A tyrosine on a loop of bacterial NrdH-redoxin, a small redox protein, marks the site that this 84-residue helical minibinder covers. Beside it lie a short strand and a second loop carrying a leucine and an arginine.

Target sequence: MSPPQNVKKPLLSAGNWANQPPAHRVTLLTKDGCHLCEDARAVVTAACRDTGSEFTEVDITTDSALLRDYANYIPVVFVDGAPWDQLRIDEQRLRNMLG

Starting binder sequence: SPREAIDALARVLRELLDQDPDEFDRRLYRRFRRRARKAARAYRRESRELARILEEIAREAERSRDADRLNRLFMEFYREQMRQ

The two are predicted to dock like this:
């Protein structure tokens, strides 16, 4: 069960922000000319911006192992190093994971 | 090979996800179901768990027109494959 919902948010001040939870790291595997990848990029970019998560995009055509392993599955979203979603990215589920 | 079978299934899933959501292409769903069953047979000797997921994908494709649900089941296959 999650902690009680009545826990107050910390107030913004210099020096007190050190207790903020760590941002997630999101990696999106894509290639050019991929319509699903363009849709995914828009979703992931907005979700990461709105939640303060780090975002990295990797073009799989720059690495033969990535191309071999992921060409039929892209776009692929990794969150904190684990595969999270692919092909058509569920924006609401991603935002819930990152938020 | 099992890899070739799953790659072929993934390609048809991409086609299903690219189609107009207001259109239903019965032939494309039939092809997807056939590919899922073929992939399940290919994985039977390697992993009963992976084969079971692929059989569920084929059954879902028979009774549902929801490509996003098929995609979620396919992601469960991928996660299970990485766990093994």
């Amino acid at each position: 069960m999650s902690p009680p919902q009545n826990v107050k948010k910390p107030l913004l001040s210099a020096g007190n922000w050190a207790n903020q939870p760590p941002a997630h790291r999101v990696t999106l595997l894509t290639k050019d000319g991929c319509h699903l990848c363009e849709d995914a990029r828009a979703v992931v970019t907005a979700a990461c911006r709105d939640t303060g998560s780090e975002f990295t995009e990797v073009d799989i055509t720059t690495d033969s192992a990535l191309l071999r392993d992921y060409a039929n599955y892209i776009p692929v979203v990794f969150v904190d190093g684990a595969p999270w979603d692919q092909l058509r990215i569920d924006e609401q589920r991603l935002r819930n994971m990152l938020g | 090979s099992p890899r070739e079978a799953i790659d072929a299934l993934a390609r048809v899933l991409r086609e299903l996800l690219d189609q107009d959501p207001d259109e239903f292409d019965r032939r494309l769903y039939r092809r997807f179901r056939r590919r899922a069953r073929k992939a399940a047979r290919a994985y039977r000797r390697e992993s009963r768990e992976l084969a079971r997921i692929l059989e569920e994908i084929a059954r879902e494709a028979e009774r549902s027109r929801d490509a996003d649900r098929l995609n979620r089941l396919f992601m469960e296959f991928y996660r299970e494959q990485m766990r093994q």

All structures here are models, and it is computation, not measurement, that decides whether an edit strengthens binding, weakens it or leaves it alone.

The binder meets the target with two helices. On helix 1, Asp7 hydrogen-bonds to the target's Tyr73, Ala10 sits against Asn72 and Tyr73, Arg14 bonds to the backbone of Ile74, and Leu13 and Leu17 rest on Leu87. On helix 4, Asp68 forms a salt bridge with the target's Arg88, Asn71 bonds to the backbone of Gln86 and Arg88, and Met75 lies along the strand from Pro83 to Gln86. Each step edits the running best, which at first is this starting design.

Here's what F74L/M75I does to this binder: it keeps predicted affinity about the same. On helix 4, Phe74 lies against the target's Tyr73 and Gln86, whereas leucine only grazes Gln86. Isoleucine at 75, shorter than methionine, keeps the target's Asp85 and Gln86 but gives up Pro83 and Trp84. New hydrogen bonds, from binder Asn71 to Gln86 and from binder Arg79 to the Pro83 backbone, may make up for the lost packing. The starting design remains the running best.

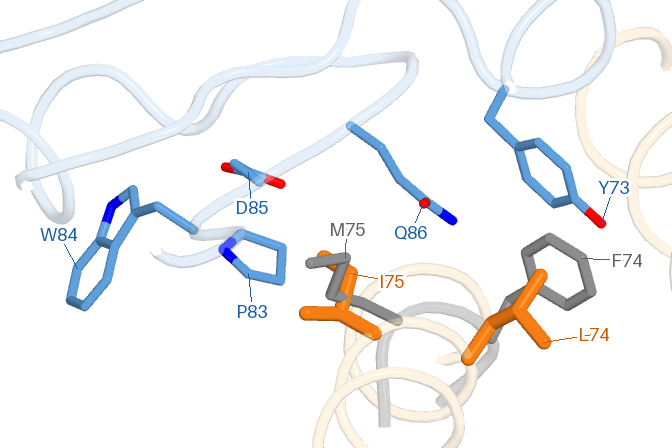
F74L/M75I beside the target's Tyr73 and Pro83 to Gln86, with old side chains in gray, new ones in orange and target residues in blue. These views use one predicted model apiece and draw its polar contacts as dashes; the text goes by what most predictions agree on, which may be fewer bonds.

As a result of I6W/Y78L, predicted affinity holds. Ile6 on helix 1 hardly reaches the target's Tyr73, while tryptophan both leans on it and hydrogen-bonds to it. On helix 4, replacing Tyr78 with leucine trades packing on the target's Pro83 for faint contact with Val76 and Gln86. Binder Arg72 also settles against the target's Arg93. A gain on one helix may cancel a loss on the other, or neither may matter much. The pair is not kept.

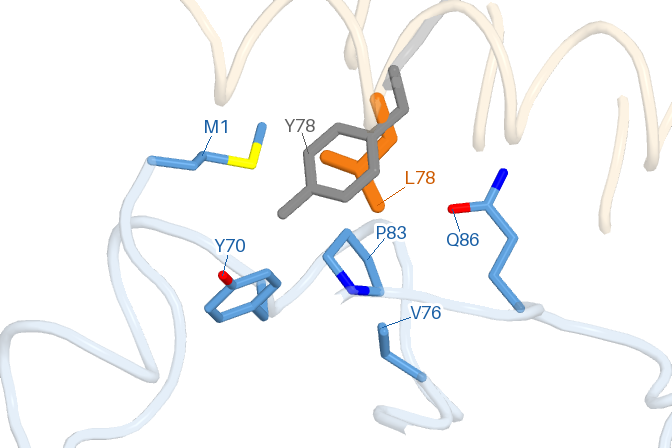
Y78L with the target's Tyr70, Val76, Pro83 and Gln86.

Due to D68N/R79A, the modelled interaction is essentially undisturbed. Asparagine at 68 turns the salt bridge with the target's Arg88 into a neutral hydrogen bond. At the other end of the helix 4 contact, Arg79 bonds to the backbone of the target's Trp84 but also puts a positive charge near Arg93. Alanine removes both the bond and the likely repulsion, and makes no steady contact itself. With no net benefit, neither edit is carried forward.

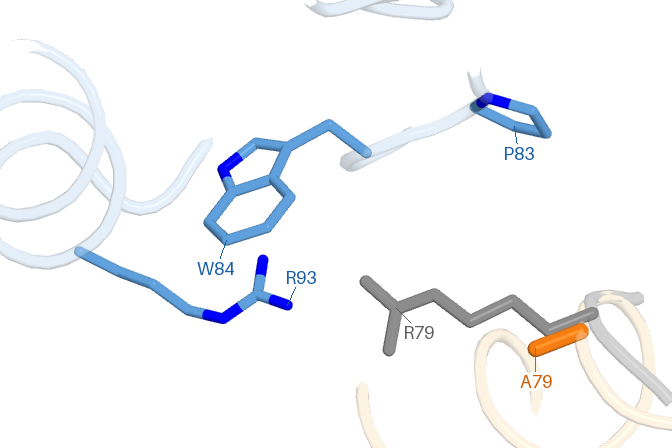
R79A with the target's Pro83, Trp84 and Arg93.

In the R14V/R79V variant, the binder's predicted hold on the target is about unchanged. Valine at 14 cannot make the arginine's hydrogen bond to the target's Ile74 backbone and rests on Leu87 instead. Valine at 79, like alanine, finds no lasting partner, and binder Asp7 loses its bond to Tyr73. Nonpolar contact and relief from the charge near Arg93 may offset the missing bonds. The running best stays as it is.

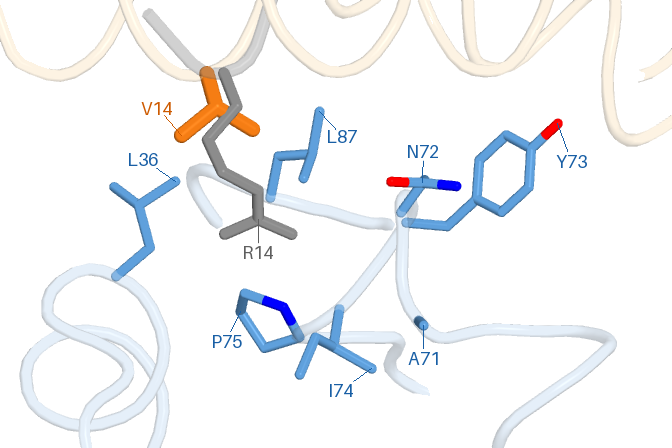
R14V among the target's Leu36, Asn72, Tyr73, Ile74 and Leu87.

Here's what D18E/M75F does: it raises predicted affinity by a large margin. Asp18 on helix 1 has no steady target contact, but glutamate, one carbon longer, reaches the target's Leu36, and binder Leu17 now touches Leu36 too. Phenylalanine at 75 covers the same strand residues as methionine, Pro83 through Gln86, with a flat, rigid ring that plausibly fits them more closely. Binder Arg79 loses its bond to the Trp84 backbone. The credit cannot be divided between the two edits, and both enter the new running best.

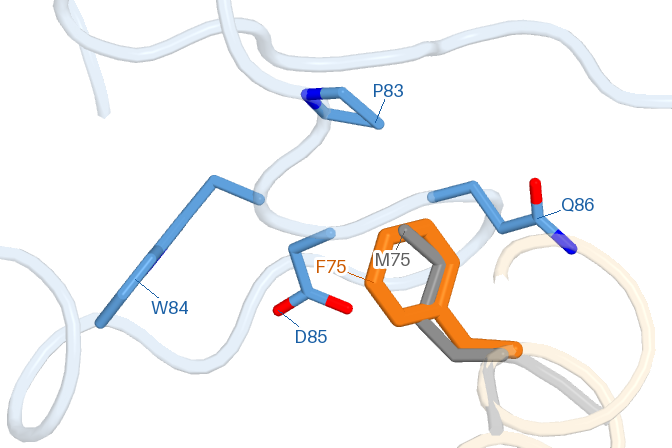
M75F against the target's Pro83, Trp84, Asp85 and Gln86.

As a result of R14Y, predicted affinity decreases. In the running best, Arg14 hydrogen-bonds to the backbone of the target's Asn72 and Ile74. Tyrosine leaves that loop to lie against Cys34 and Leu36 and bond to the backbone of His35 and Leu36, and these new contacts evidently do not repay the exchange. Valine was tolerated here in an earlier paired edit, so the trouble may be the ring's bulk and placement as much as the lost bonds. Arg14 stays.

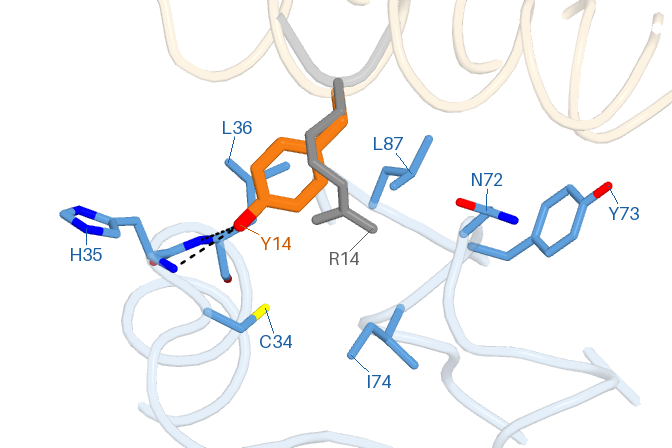
R14Y with the target's Cys34, His35, Leu36, Asn72 and Ile74.

Due to I6L/I53M, the modelled interaction is reinforced. Leucine at 6 only brushes the target's Tyr73, just as isoleucine does, and position 53 on helix 3 has no steady target contact with either side chain. The one gain is elsewhere, a salt bridge from binder Arg72 to the target's Asp90. A small shift in how the binder's helices sit together could be responsible, but contacts at the edited positions do not explain the result. Both edits join the running best.

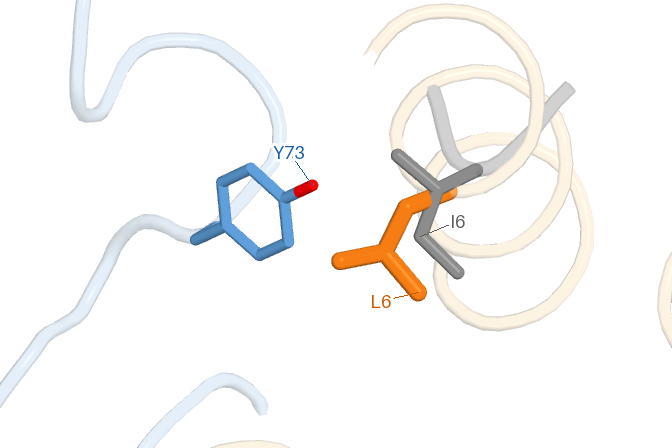
I6L beside the target's Tyr73.

In the R31E variant, the binder's hold on the target is computed to be about the same. Position 31 is on helix 2, away from the interface, and neither arginine nor glutamate engages the target. Reversing a charge this far from the site appears to matter little, and the edit is dropped.

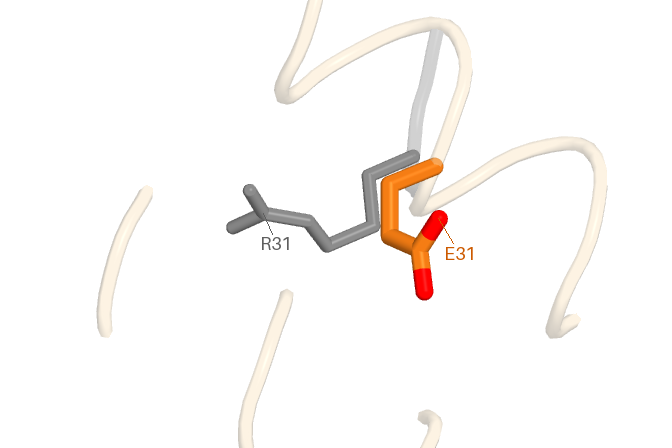
R31E, with no target residue near enough to be drawn.

Here's what R14M/E18F does to the running best: it lowers predicted affinity sharply. The variant has no reliably modelled position on the target, so its contacts cannot be described. Methionine lacks the groups with which Arg14 bonds to the backbone of the target's Asn72 and Ile74, and phenylalanine puts a bulky ring where Glu18 meets Leu36. Either change, or the two together, could unseat this part of helix 1. Neither is kept.

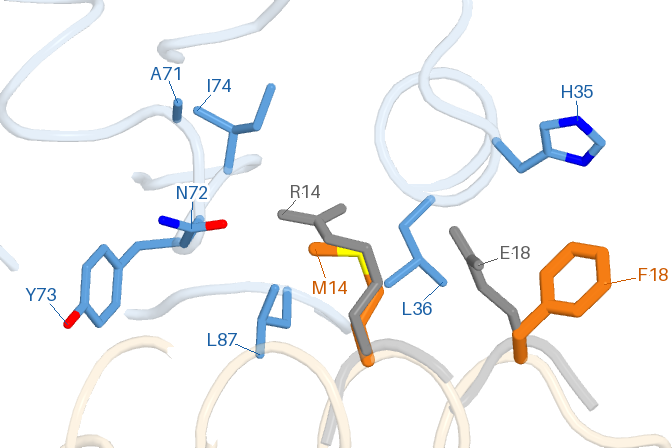
R14M/E18F with the target's His35, Leu36, Asn72, Ile74 and Leu87.

As a result of L13H, expected affinity falls steeply. Histidine touches the target's Leu87, as Leu13 does, but offers a polar ring to a purely nonpolar side chain. Binder Asn71 also loses its packing on Leu87, which suggests a disturbance where the two helices meet over that residue. Binder Arg79 is no longer close to the target's Arg93, but any relief is not enough. Leu13 stays.

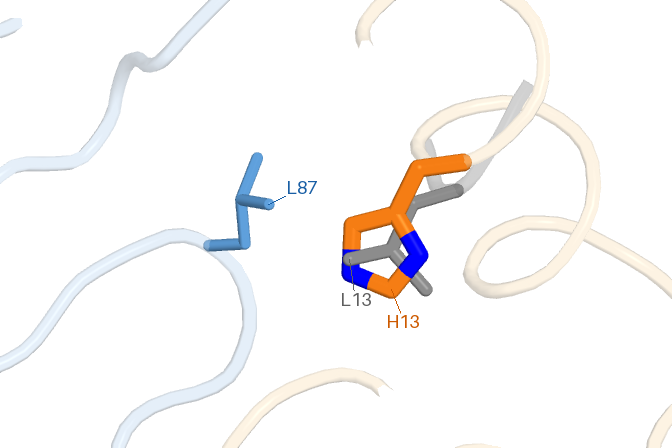
L13H next to the target's Leu87.

Due to F74Y, the modelled interaction is severely undermined. Phe74 now rests on the target's Tyr73 alone. Tyrosine keeps that contact and adds Gln86, while binder Arg72 loses a salt bridge with the target's Asp85. These changes hardly account for so large a drop. One possibility is that the rigid ring holds its added hydroxyl where there is no room or partner for it. The running best keeps phenylalanine.

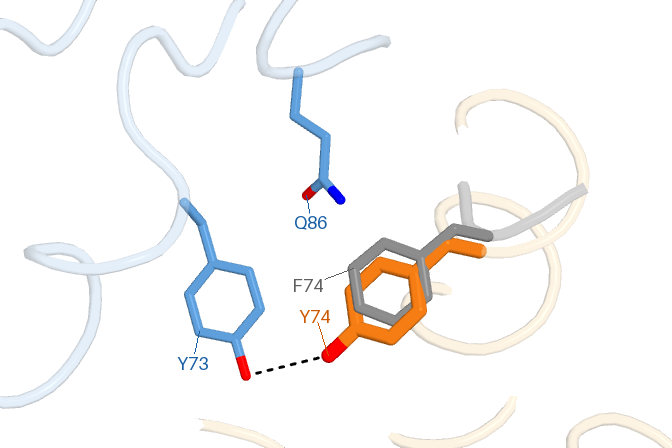
F74Y with the target's Tyr73 and Gln86.

In the R3Y/L17A variant, the binder's predicted hold is much weaker. Arg3 hydrogen-bonds to the backbone of the target's Asp69, and tyrosine makes no steady contact in its place. Alanine at 17 keeps Leu87 and Arg88, including the bond made by its own backbone, but falls short of Leu36. The losses spread: binder Arg14 lets go of Asn72, Asn71 of the Arg88 backbone and Arg72 of Asp90, although Asn71 gains a bond to Gln86. Helix 1 is probably loosened at both ends of its contact, with neither edit singled out, and the pair is discarded.

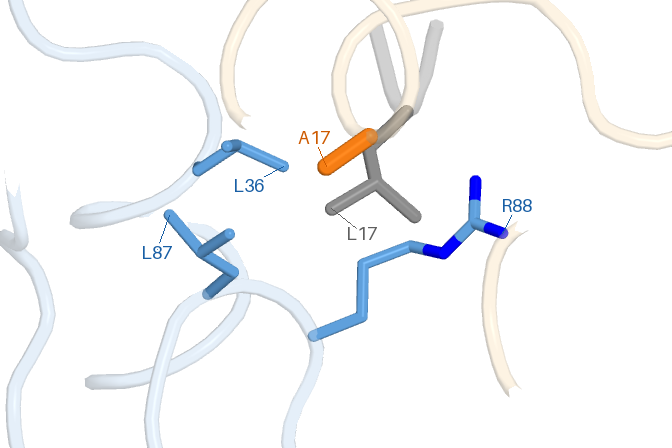
L17A with the target's Leu36, Leu87 and Arg88.

Here's what R79L does: it raises predicted affinity. Having lost its bond to the Trp84 backbone, Arg79 now offers the target only a positive charge near Arg93. Leucine removes that charge, lightly touches Pro83 and suits a helix well. Relief of repulsion is a reasonable inference, although alanine and valine brought no gain here. They came with other edits, at a stage when Arg79 still had a hydrogen bond to lose. R79L joins the running best.

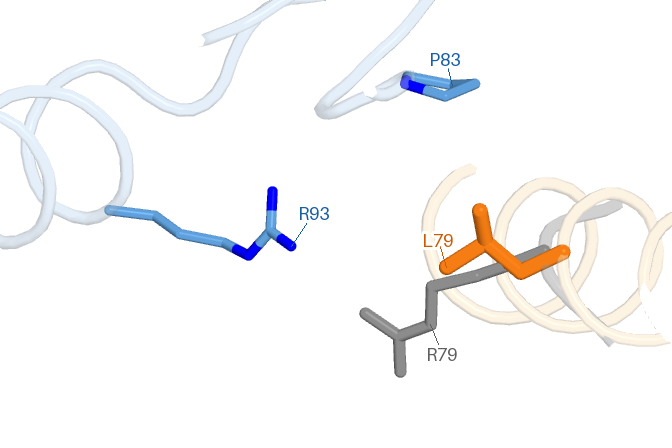
R79L with the target's Pro83 and Arg93.

As a result of F74R, predicted affinity stays roughly level. Arginine lies on the target's Tyr73, as Phe74 does, and adds a hydrogen bond to Gln86. The backbone at binder Leu6 and Asp7 gains bonds to Tyr73, while binder Asn71 loses its packing on Leu87. Since leucine was also tolerated in a paired edit, this position does not seem to need a ring, and a flexible chain may place a polar tip where tyrosine cannot. The edit is not adopted.

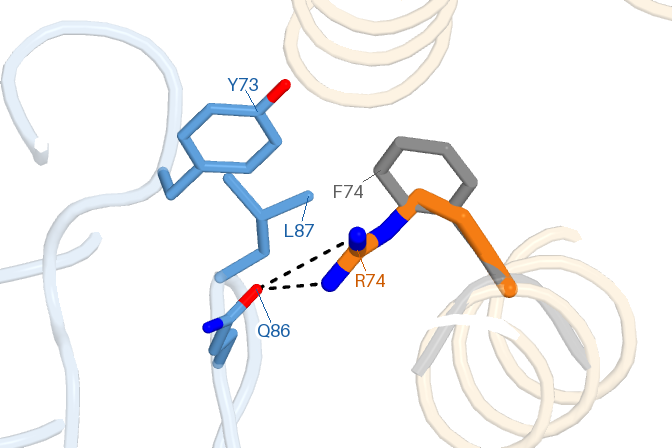
F74R with the target's Tyr73, Gln86 and Leu87.

Due to A10M/R11Y, the computed interaction is greatly weakened. Ala10 fits against the target's Asn72 and Tyr73, and methionine extends that contact to Leu87. Arg11 lies along Asn72 and hydrogen-bonds to it, whereas tyrosine does neither. Binder Asp7 switches its bond from Tyr73 to Asn72, Arg3 loses the Asp69 backbone and Leu17 loses Leu36. This pattern suggests that helix 1 is displaced, perhaps by the extra bulk at 10, though losing Arg11 could matter as much. Both edits are left behind.

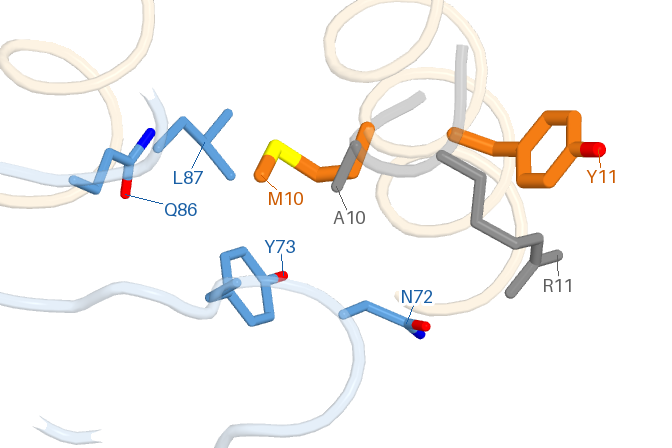
A10M/R11Y with the target's Asn72, Tyr73, Gln86 and Leu87.

In the R14F/L17W variant, the binder's predicted hold is far weaker, and the model cannot place it on the target with confidence. In the running best, Arg14 bonds to the backbone of the target's Asn72 and Ile74 and touches Leu87, while Leu17 fits among Leu36, Leu87 and Arg88. Two large rings about a helical turn apart probably overfill this space, and phenylalanine cannot replace the arginine's bonds. The running best is unchanged.

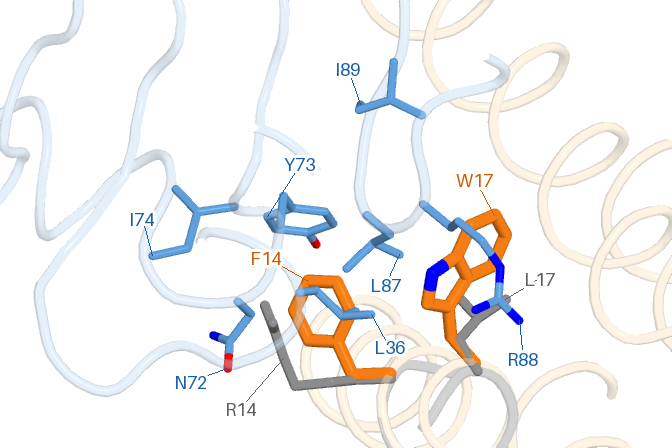
R14F/L17W, laid onto the earlier design's pose, with the target's Leu36, Asn72, Ile74, Leu87 and Arg88.

The best design overall carries I6L/D18E/I53M/M75F/R79L. It is predicted to bind far better than the starting design, and its interface is modelled with confidence.

Final binder sequence: SPREALDALARVLRELLEQDPDEFDRRLYRRFRRRARKAARAYRRESRELARMLEEIAREAERSRDADRLNRLFFEFYLEQMRQ

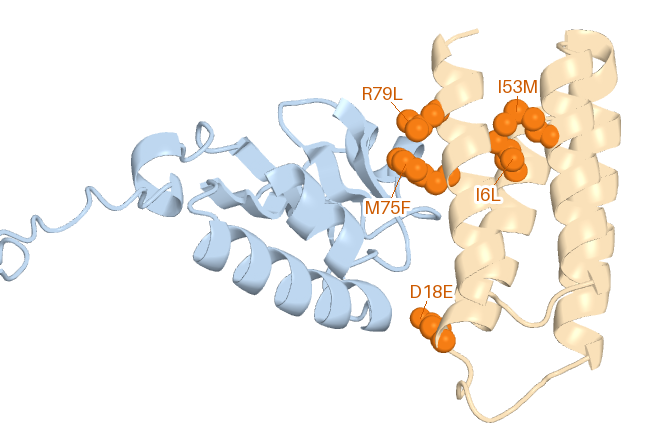
The whole final complex, with the target in pale blue, the binder in pale orange and the side chains that differ from the start as orange spheres.

Against this target, the predictions favor a closely fitted helix 1. They favor leucines at binder positions 13 and 17 over the target's Leu87, with Leu17 and Glu18 reaching Leu36. Along the target's loop from Ala71 to Ile74, they favor a small residue at 10 and hydrogen-bonding side chains at 7, 11 and 14, with Arg3 reaching the Asp69 backbone nearby. Much of this evidence comes from paired edits, so it supports the arrangement more firmly than any one residue.

On helix 4, the favored design lays phenylalanine at 75 across the target's Pro83 to Gln86 and puts leucine at 79, removing a positive charge near Arg93. Asn71 bonds to the backbone of the target's Gln86 and Arg88 and Asp68 pairs with Arg88, although the first was never edited and the second tolerated asparagine in a paired edit. Position 74 accepts phenylalanine or arginine against Tyr73. The predictions disfavor tyrosine at 74, histidine at 13 and aromatic rings at 14, and they warn against crowding positions 10, 17 and 18 or trimming Leu17, since touching more of this target does not by itself improve the modelled fit.